# Side-chain substitutions in a nanobody against adenosylcobinamide kinase

The starting design was a 116-residue nanobody (VHH) modelled against bacterial adenosylcobinamide kinase. All structures and binding outcomes here are computed predictions, with no affinity measurements behind them. Residues are numbered sequentially along each chain, not by an antibody scheme.

Target sequence: MGFVFVTGGARSGKSELAVRLGRESGSAVTFIATATAGDAEMEERIRGHRSGRPEHWSTVDAPLALLPAIAAVSTHDFLIVDCLTLWVSNLLESGQSAGEIRALAEGTADELARRRGVVVTNEVGLGIVPANELARTFRDVLGAVNSTFAARAERSLLMVAGRTVELKQA

Starting nanobody: EVQLVESGGGQVETGGSLRLSCQASGSTSGINIMAWFRQRPGKEREFVATIMIRTGVATYGSSVKGRFTISRDNAKSTVYLQMNSLKPEDTAVYYCYAHRKTKQSWGQGTQVTVSS

Here is the predicted structure of the unmutated complex.
Amino acid sequence: MGFVFVTGGARSGKSELAVRLGRESGSAVTFIATATAGDAEMEERIRGHRSGRPEHWSTVDAPLALLPAIAAVSTHDFLIVDCLTLWVSNLLESGQSAGEIRALAEGTADELARRRGVVVTNEVGLGIVPANELARTFRDVLGAVNSTFAARAERSLLMVAGRTVELKQA
Amino acid sequence: EVQLVESGGGQVETGGSLRLSCQASGSTSGINIMAWFRQRPGKEREFVATIMIRTGVATYGSSVKGRFTISRDNAKSTVYLQMNSLKPEDTAVYYCYAHRKTKQSWGQGTQVTVSS
Repeated sequence: MGFVFVTGGARSGKSELAVRLGRESGSAVTFIATATAGDAEMEERIRGHRSGRPEHWSTVDAPLALLPAIAAVSTHDFLIVDCLTLWVSNLLESGQSAGEIRALAEGTADELARRRGVVVTNEVGLGIVPANELARTFRDVLGAVNSTFAARAERSLLMVAGRTVELKQA
Repeated sequence: EVQLVESGGGQVETGGSLRLSCQASGSTSGINIMAWFRQRPGKEREFVATIMIRTGVATYGSSVKGRFTISRDNAKSTVYLQMNSLKPEDTAVYYCYAHRKTKQSWGQGTQVTVSS
């Protein structure tokens, strides 16, 4: 029981690793997508992620309601959550406060920890501080959400250029 | 602690409509999301619809999109599920769900039966 936390930059191989873990799980797989058809960048990610997974897997679209979507799935399934990055973006765009998002993230990570699965996200905070407040808020909130999930994960992996580094508790 | 009470279930003919209600009581301050799930005969529990309580933004399961509408009345701590164009496949026990802070709460369910 437990999940793998996978973080990294864009085009790092995170989604491919998540799909591979699903195939290797030996279980029925449910893919939970947080993407919307909201912008060109999001649409490109949707196209890439969906095209790489087996057609027989169950798919749930949960751009906001990630916790209820996870809660509805059989505990025998292997879950793929792709991704926290878009989930936080969607919540901020819908008007949720940082505090509300953190509370949702805590409950969601606790639920996922009782399951088998993988969650995909982007690493943030390694670059320069953004010039505008909305971008800073997104970076700060996603960073906090990532830490929440990593703290409850069985394993944490950083993907760089298709390779992995396992992250250990500090 | 949050308690959830569903109502409005019953029997209806194919093509008919029903409206479910879920009233939250107890420590309802801080509920950020409420949802409806259902368990069809012989199936696992599945997501139907959710609503972000403060903003009213809703999301729907694919099998009900366009036919069901979730709404809320924050003054009454109540959410509704308007179910239109009902099909026999919508026959299920419908459960209310709420998330408050880090805790999840479930109702006991209400039966909806759609006859041919």

The nanobody lay across a largely nonpolar patch of helices and loops. Its I33, F37, F47 and Y97 gathered around the target's P68, while N32 in CDR1 and H99 in CDR3 met the target's L104. In CDR2, M52 rested on the target's L64 and Q96. Polar links ran from the binder's R54 to the target's E100 and G95 backbone, from T55 to Q96, and from Q104 to E111.

## Round 1: Y97Q

The binder's Y97, in CDR3, packed against the target's P68. Its replacement by glutamine was predicted to be deleterious, and the starting design was kept. No reliable pose emerged, so the cause is uncertain, though a flexible amide may cover proline less well than a ring does.

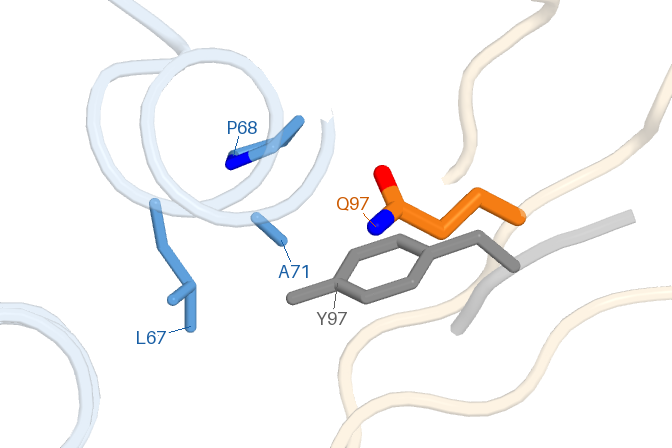
Y97Q beside the target's L67, P68 and A71, with the old side chain gray, the new one orange and target residues blue. These views use one predicted model apiece and draw its polar contacts as dashes; a bond that most other predictions lack is treated as absent in the text.

## Round 2: I33F

The binder's I33, in CDR1, touched the target's A65 and P68. Phenylalanine here was disfavored by the calculation and was dropped. The variant could not be placed with confidence; perhaps the ring was too bulky for the space.

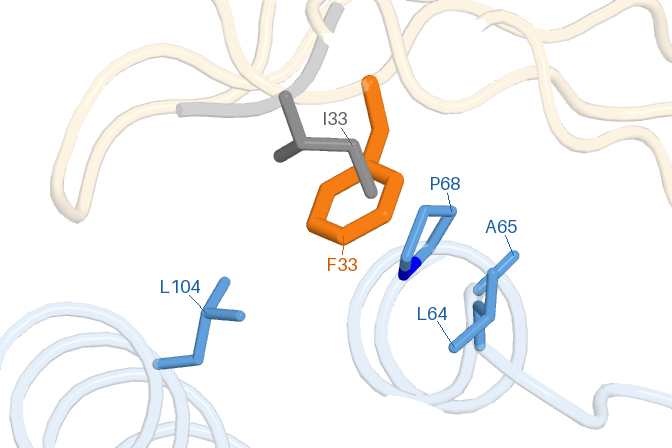
I33F with the target's L64, A65, P68 and L104.

## Round 3: N32I

The binder's N32 lay against the target's L104. With isoleucine, the design was expected to be a much stronger binder and became the best design so far. I32 touched both L104 and E100, and the binder's T102 gained contact with the target's A103. A branched hydrocarbon plausibly suited the leucine and the nonpolar stem of the glutamate.

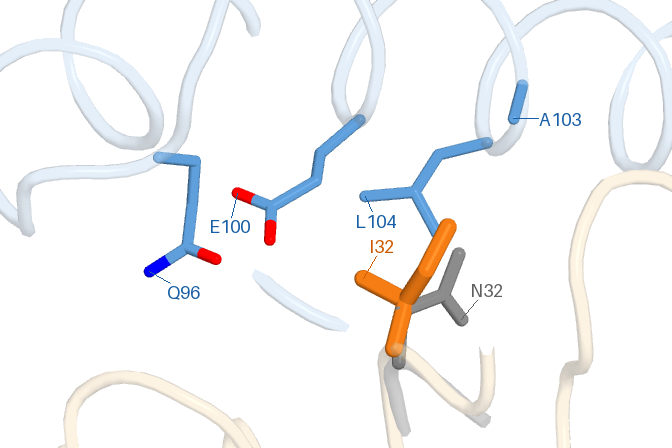
N32I with the target's Q96, E100, A103 and L104.

## Round 4: Y97P

On the N32I design, the binder's Y97, which covered the target's P68, became proline. This was predicted to be neutral and was not adopted. P97 still met P68, and the binder's W106 gained contact with the target's A71, suggesting that an aromatic ring was not essential.

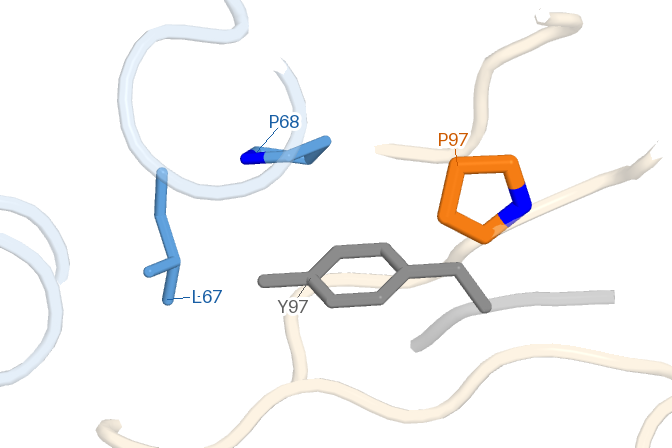
Y97P beside the target's L67 and P68.

## Round 5: Y97L

The same tyrosine over the target's P68 was next changed to leucine. The variant was far inferior by the score, and tyrosine stayed. L97 still reached P68, but the binder's T102 lost the target's A103 and E106, and its Q104 lost L67. Leucine's shape may have displaced the rest of CDR3.

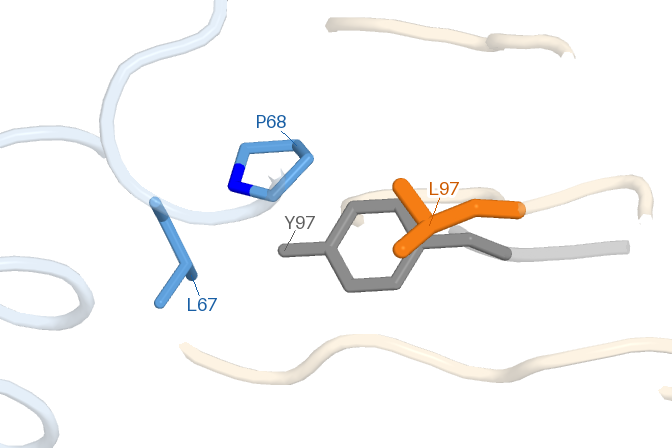
Y97L beside the target's L67 and P68.

## Round 6: I32D

The binder's I32, lying on the target's E100 and L104, became aspartate. This was predicted to destabilize the complex severely and was discarded. No dependable pose was found, but a carboxylate here would probably be repelled by E100 and poorly solvated against L104.

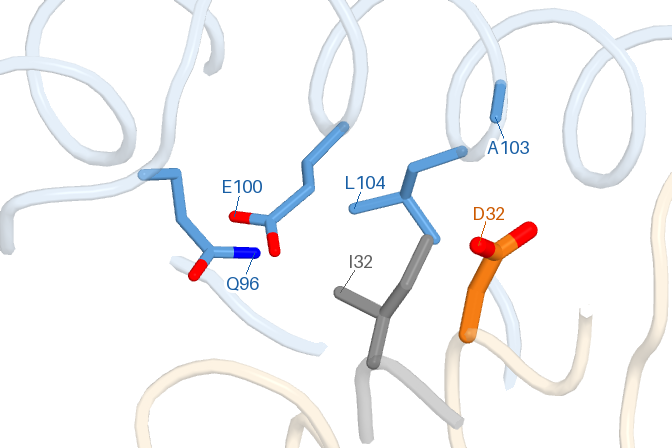
I32D with the target's Q96, E100, A103 and L104.

## Round 7: M52H

The binder's M52 touched the target's L64 and Q96. Histidine was strongly disfavored by the calculation, so methionine remained. The pose was too uncertain to assign contacts, although a polar ring may have been ill suited to the surface around L64.

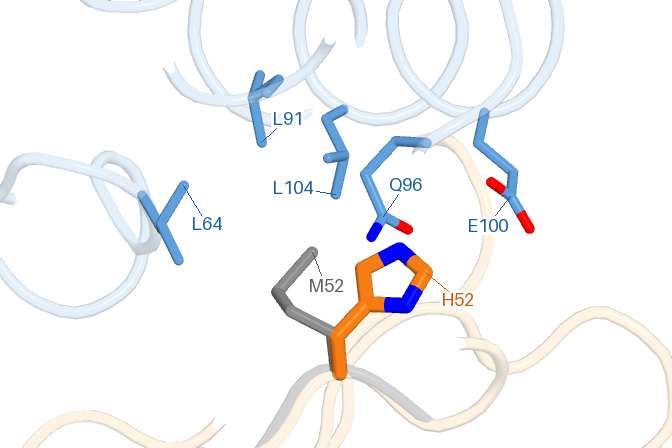
M52H, laid onto the earlier design's pose, with the target's L64, L91, Q96, E100 and L104.

## Round 8: V57I + Y97L

The binder's V57, in CDR2, now rested on the target's S94, and Y97 on P68. The double substitution was expected to give a much weaker binder and was rejected. I57 kept S94, but L97 made no stable contact, and the binder's T59 lost the target's L64. Y97L alone had already done comparable harm, so little could be concluded about V57I.

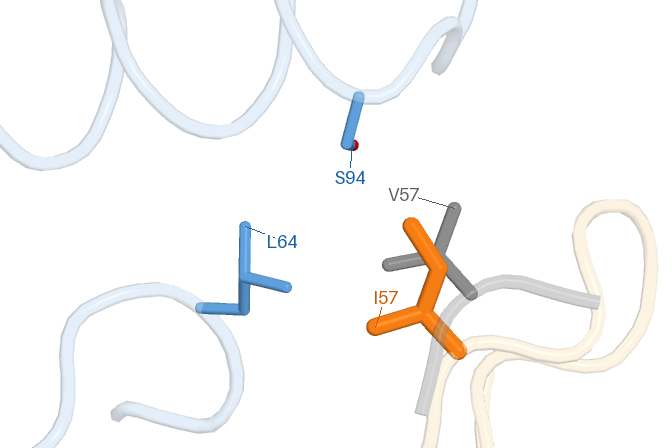
V57I with the target's L64 and S94.

## Round 9: M52F + T59D

In CDR2, M52 contacted the target's L64 and Q96, and T59 also met L64. Together the substitutions were predicted to stabilize the complex, and both entered the best design so far.

F52 kept methionine's partners and added the target's L91, while D59 only grazed P63, L64 and A65. The binder's F47 took up contact with the target's P68 as Y97 lost it, and T55 shifted its packing from G95 to Q96. A nonpolar ring bridging two leucines is an attractive explanation, but neither substitution was tested alone.

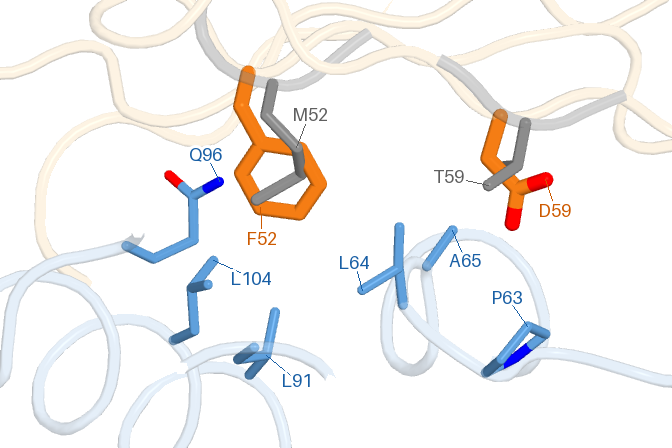
M52F + T59D with the target's P63, L64, A65, L91, Q96 and L104.

## Round 10: T55S

The binder's T55 both hydrogen-bonded to the target's Q96 and packed against it. The serine variant was inferior by the score and was set aside. S55 preserved the hydrogen bond but not the packing, which pointed to a role for threonine's methyl group.

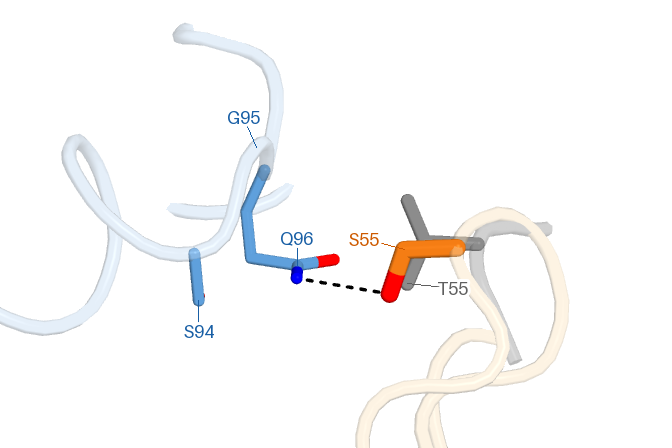
T55S with the target's S94, G95 and Q96.

## Round 11: R54Y

The binder's R54 lay along the target's E100, formed a salt bridge with it and hydrogen-bonded to the G95 backbone. Tyrosine was predicted to be deleterious, and arginine was retained. Y54 merely brushed E100, and the neighboring T55 lost its packing on Q96. An uncharged ring apparently could not replace arginine's two polar links.

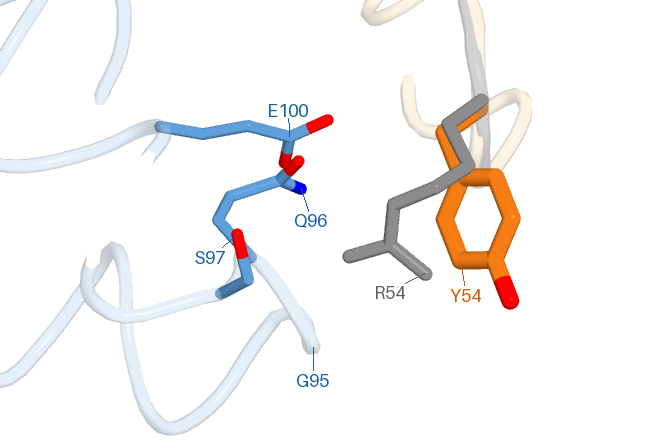
R54Y with the target's G95, Q96, S97 and E100.

## Round 12: H99F

The binder's H99 touched the target's L67 and L104. Phenylalanine was favored by the calculation and joined the best design so far. F99 kept both leucines and added A103 and G107. A larger, nonpolar ring probably fitted the hollow that these small helical residues left beside the leucines.

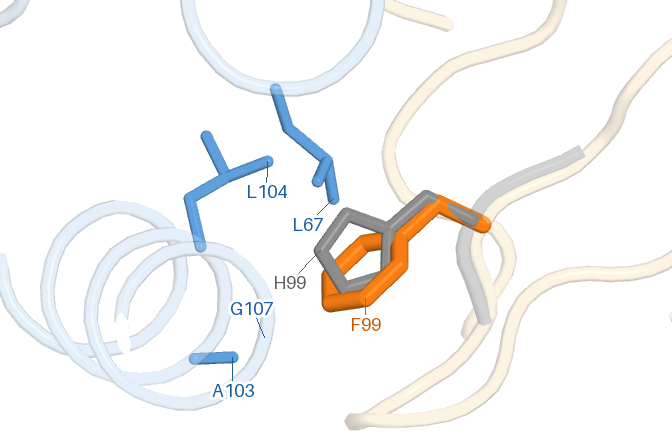
H99F with the target's L67, A103, L104 and G107.

## Round 13: F52M + R54K

The binder's F52 spanned the target's L64, L91 and Q96, while R54 engaged G95 and E100. Changing both was expected to yield a far weaker binder, and neither substitution was kept. M52 held only Q96, and K54, despite its positive charge, made only glancing contacts and no salt bridge. Several nearby contacts also shifted. Lost leucine packing and lost polar links could both have contributed.

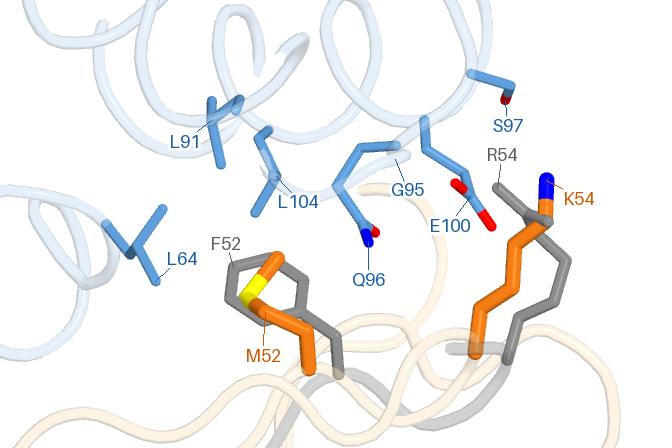
F52M + R54K with the target's L64, L91, G95, Q96, S97, E100 and L104.

## Round 14: F52T + K101R

Here F52, on the target's L64, L91 and Q96, was changed along with the binder's K101, which only skimmed A103 from CDR3. The pair was inferior by the score and was not carried forward. T52 reached only Q96, and R101 remained peripheral. The binder's T55 gained a hydrogen bond to the target's S94 backbone, but its F37 and F47 lost A71 and P68, respectively. Threonine was probably too short to reach the leucines, though its effect was not isolated.

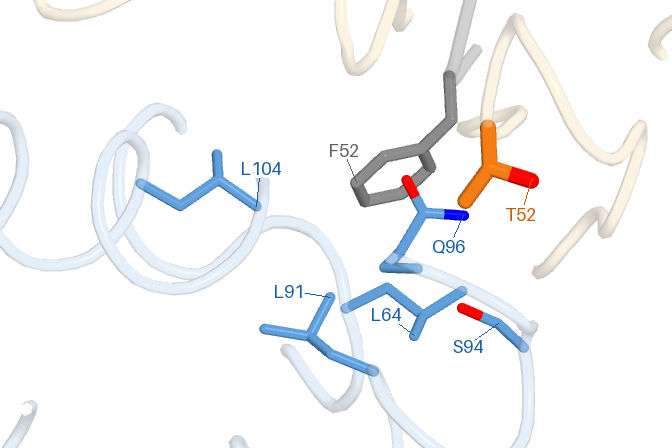
F52T with the target's L64, L91, S94, Q96 and L104.

## Round 15: Y97K

By now the binder's Y97 touched the target's L67 and P68 only lightly. Lysine here was predicted to destabilize the complex and was rejected. K97 scarcely reached A71, and the binder's F99 moved onto P68, losing A103, L104 and G107. Position 97 may therefore have mattered partly through its influence on the rest of CDR3.

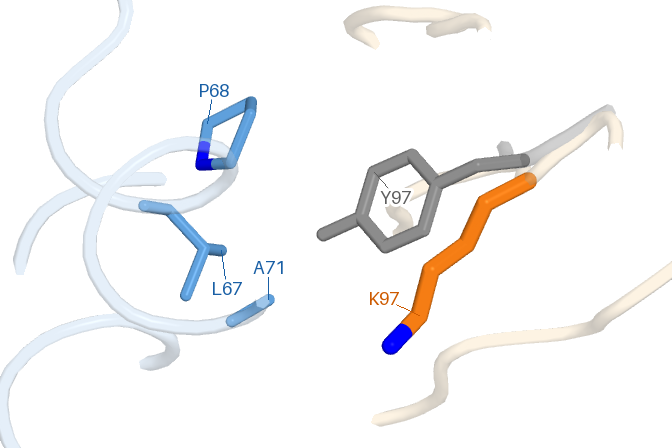
Y97K with the target's L67, P68 and A71.

## Round 16: I32N

The binder's I32, on the target's E100 and L104, was returned to asparagine. The reversion was predicted to be neutral, and isoleucine stayed. N32 touched L104 and now hydrogen-bonded to the E100 backbone, perhaps offsetting the lost packing. The large advantage of isoleucine in round 3 thus seemed to depend on the surrounding sequence.

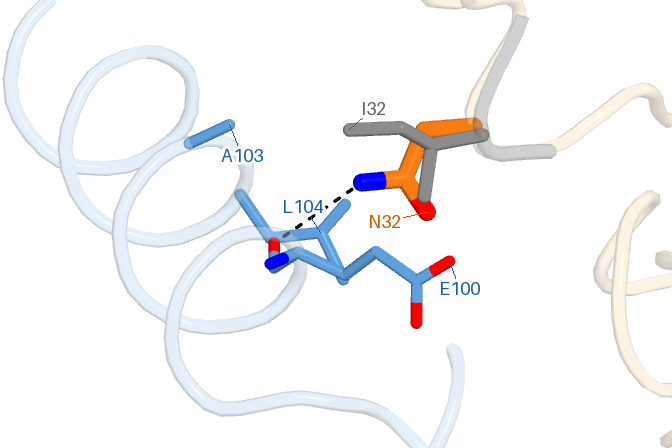
I32N with the target's E100, A103 and L104.

## The final design

The best design overall came from round 12 and carried N32I + M52F + T59D + H99F. It was far superior to the start by the score, and its interface was predicted with confidence.

Final nanobody: EVQLVESGGGQVETGGSLRLSCQASGSTSGIIIMAWFRQRPGKEREFVATIFIRTGVADYGSSVKGRFTISRDNAKSTVYLQMNSLKPEDTAVYYCYAFRKTKQSWGQGTQVTVSS

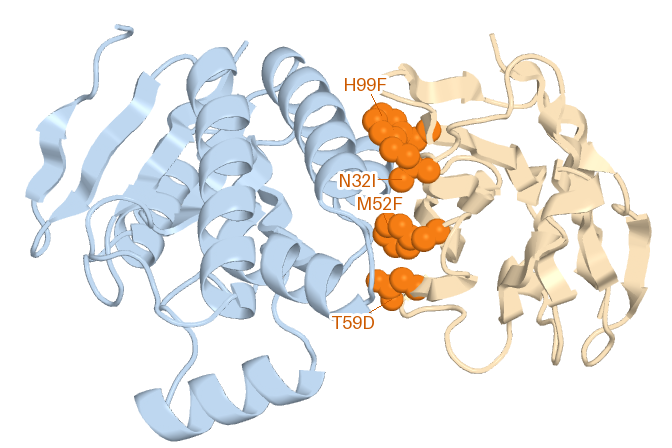
The final complex, with the target pale blue, the binder pale orange and side chains that differ from the start as orange spheres.

## What the target wants from a binder

The predictions favored nonpolar cover for the target's leucines. Phenylalanine at binder position 99 suited L67, A103, L104 and G107. Phenylalanine at 52 spanned L64 and L91, although its gain came together with T59D. Position 32, beside E100 and L104, favored isoleucine at first and accepted asparagine equally well later. The binder's I33, F37 and F47 surrounded the target's P68.

At the polar edge, the calculations favored arginine at 54, linking E100 and the G95 backbone, and threonine at 55, both bonding to and packing on Q96. The binder's Q104 also hydrogen-bonded to the target's E111 in both the starting and final designs.

The predictions argued against aspartate at 32, phenylalanine at 33, histidine at 52, tyrosine at 54 and serine at 55. At 97, only proline matched tyrosine, while glutamine, leucine and lysine were all disfavored, so even a lightly contacting position called for care.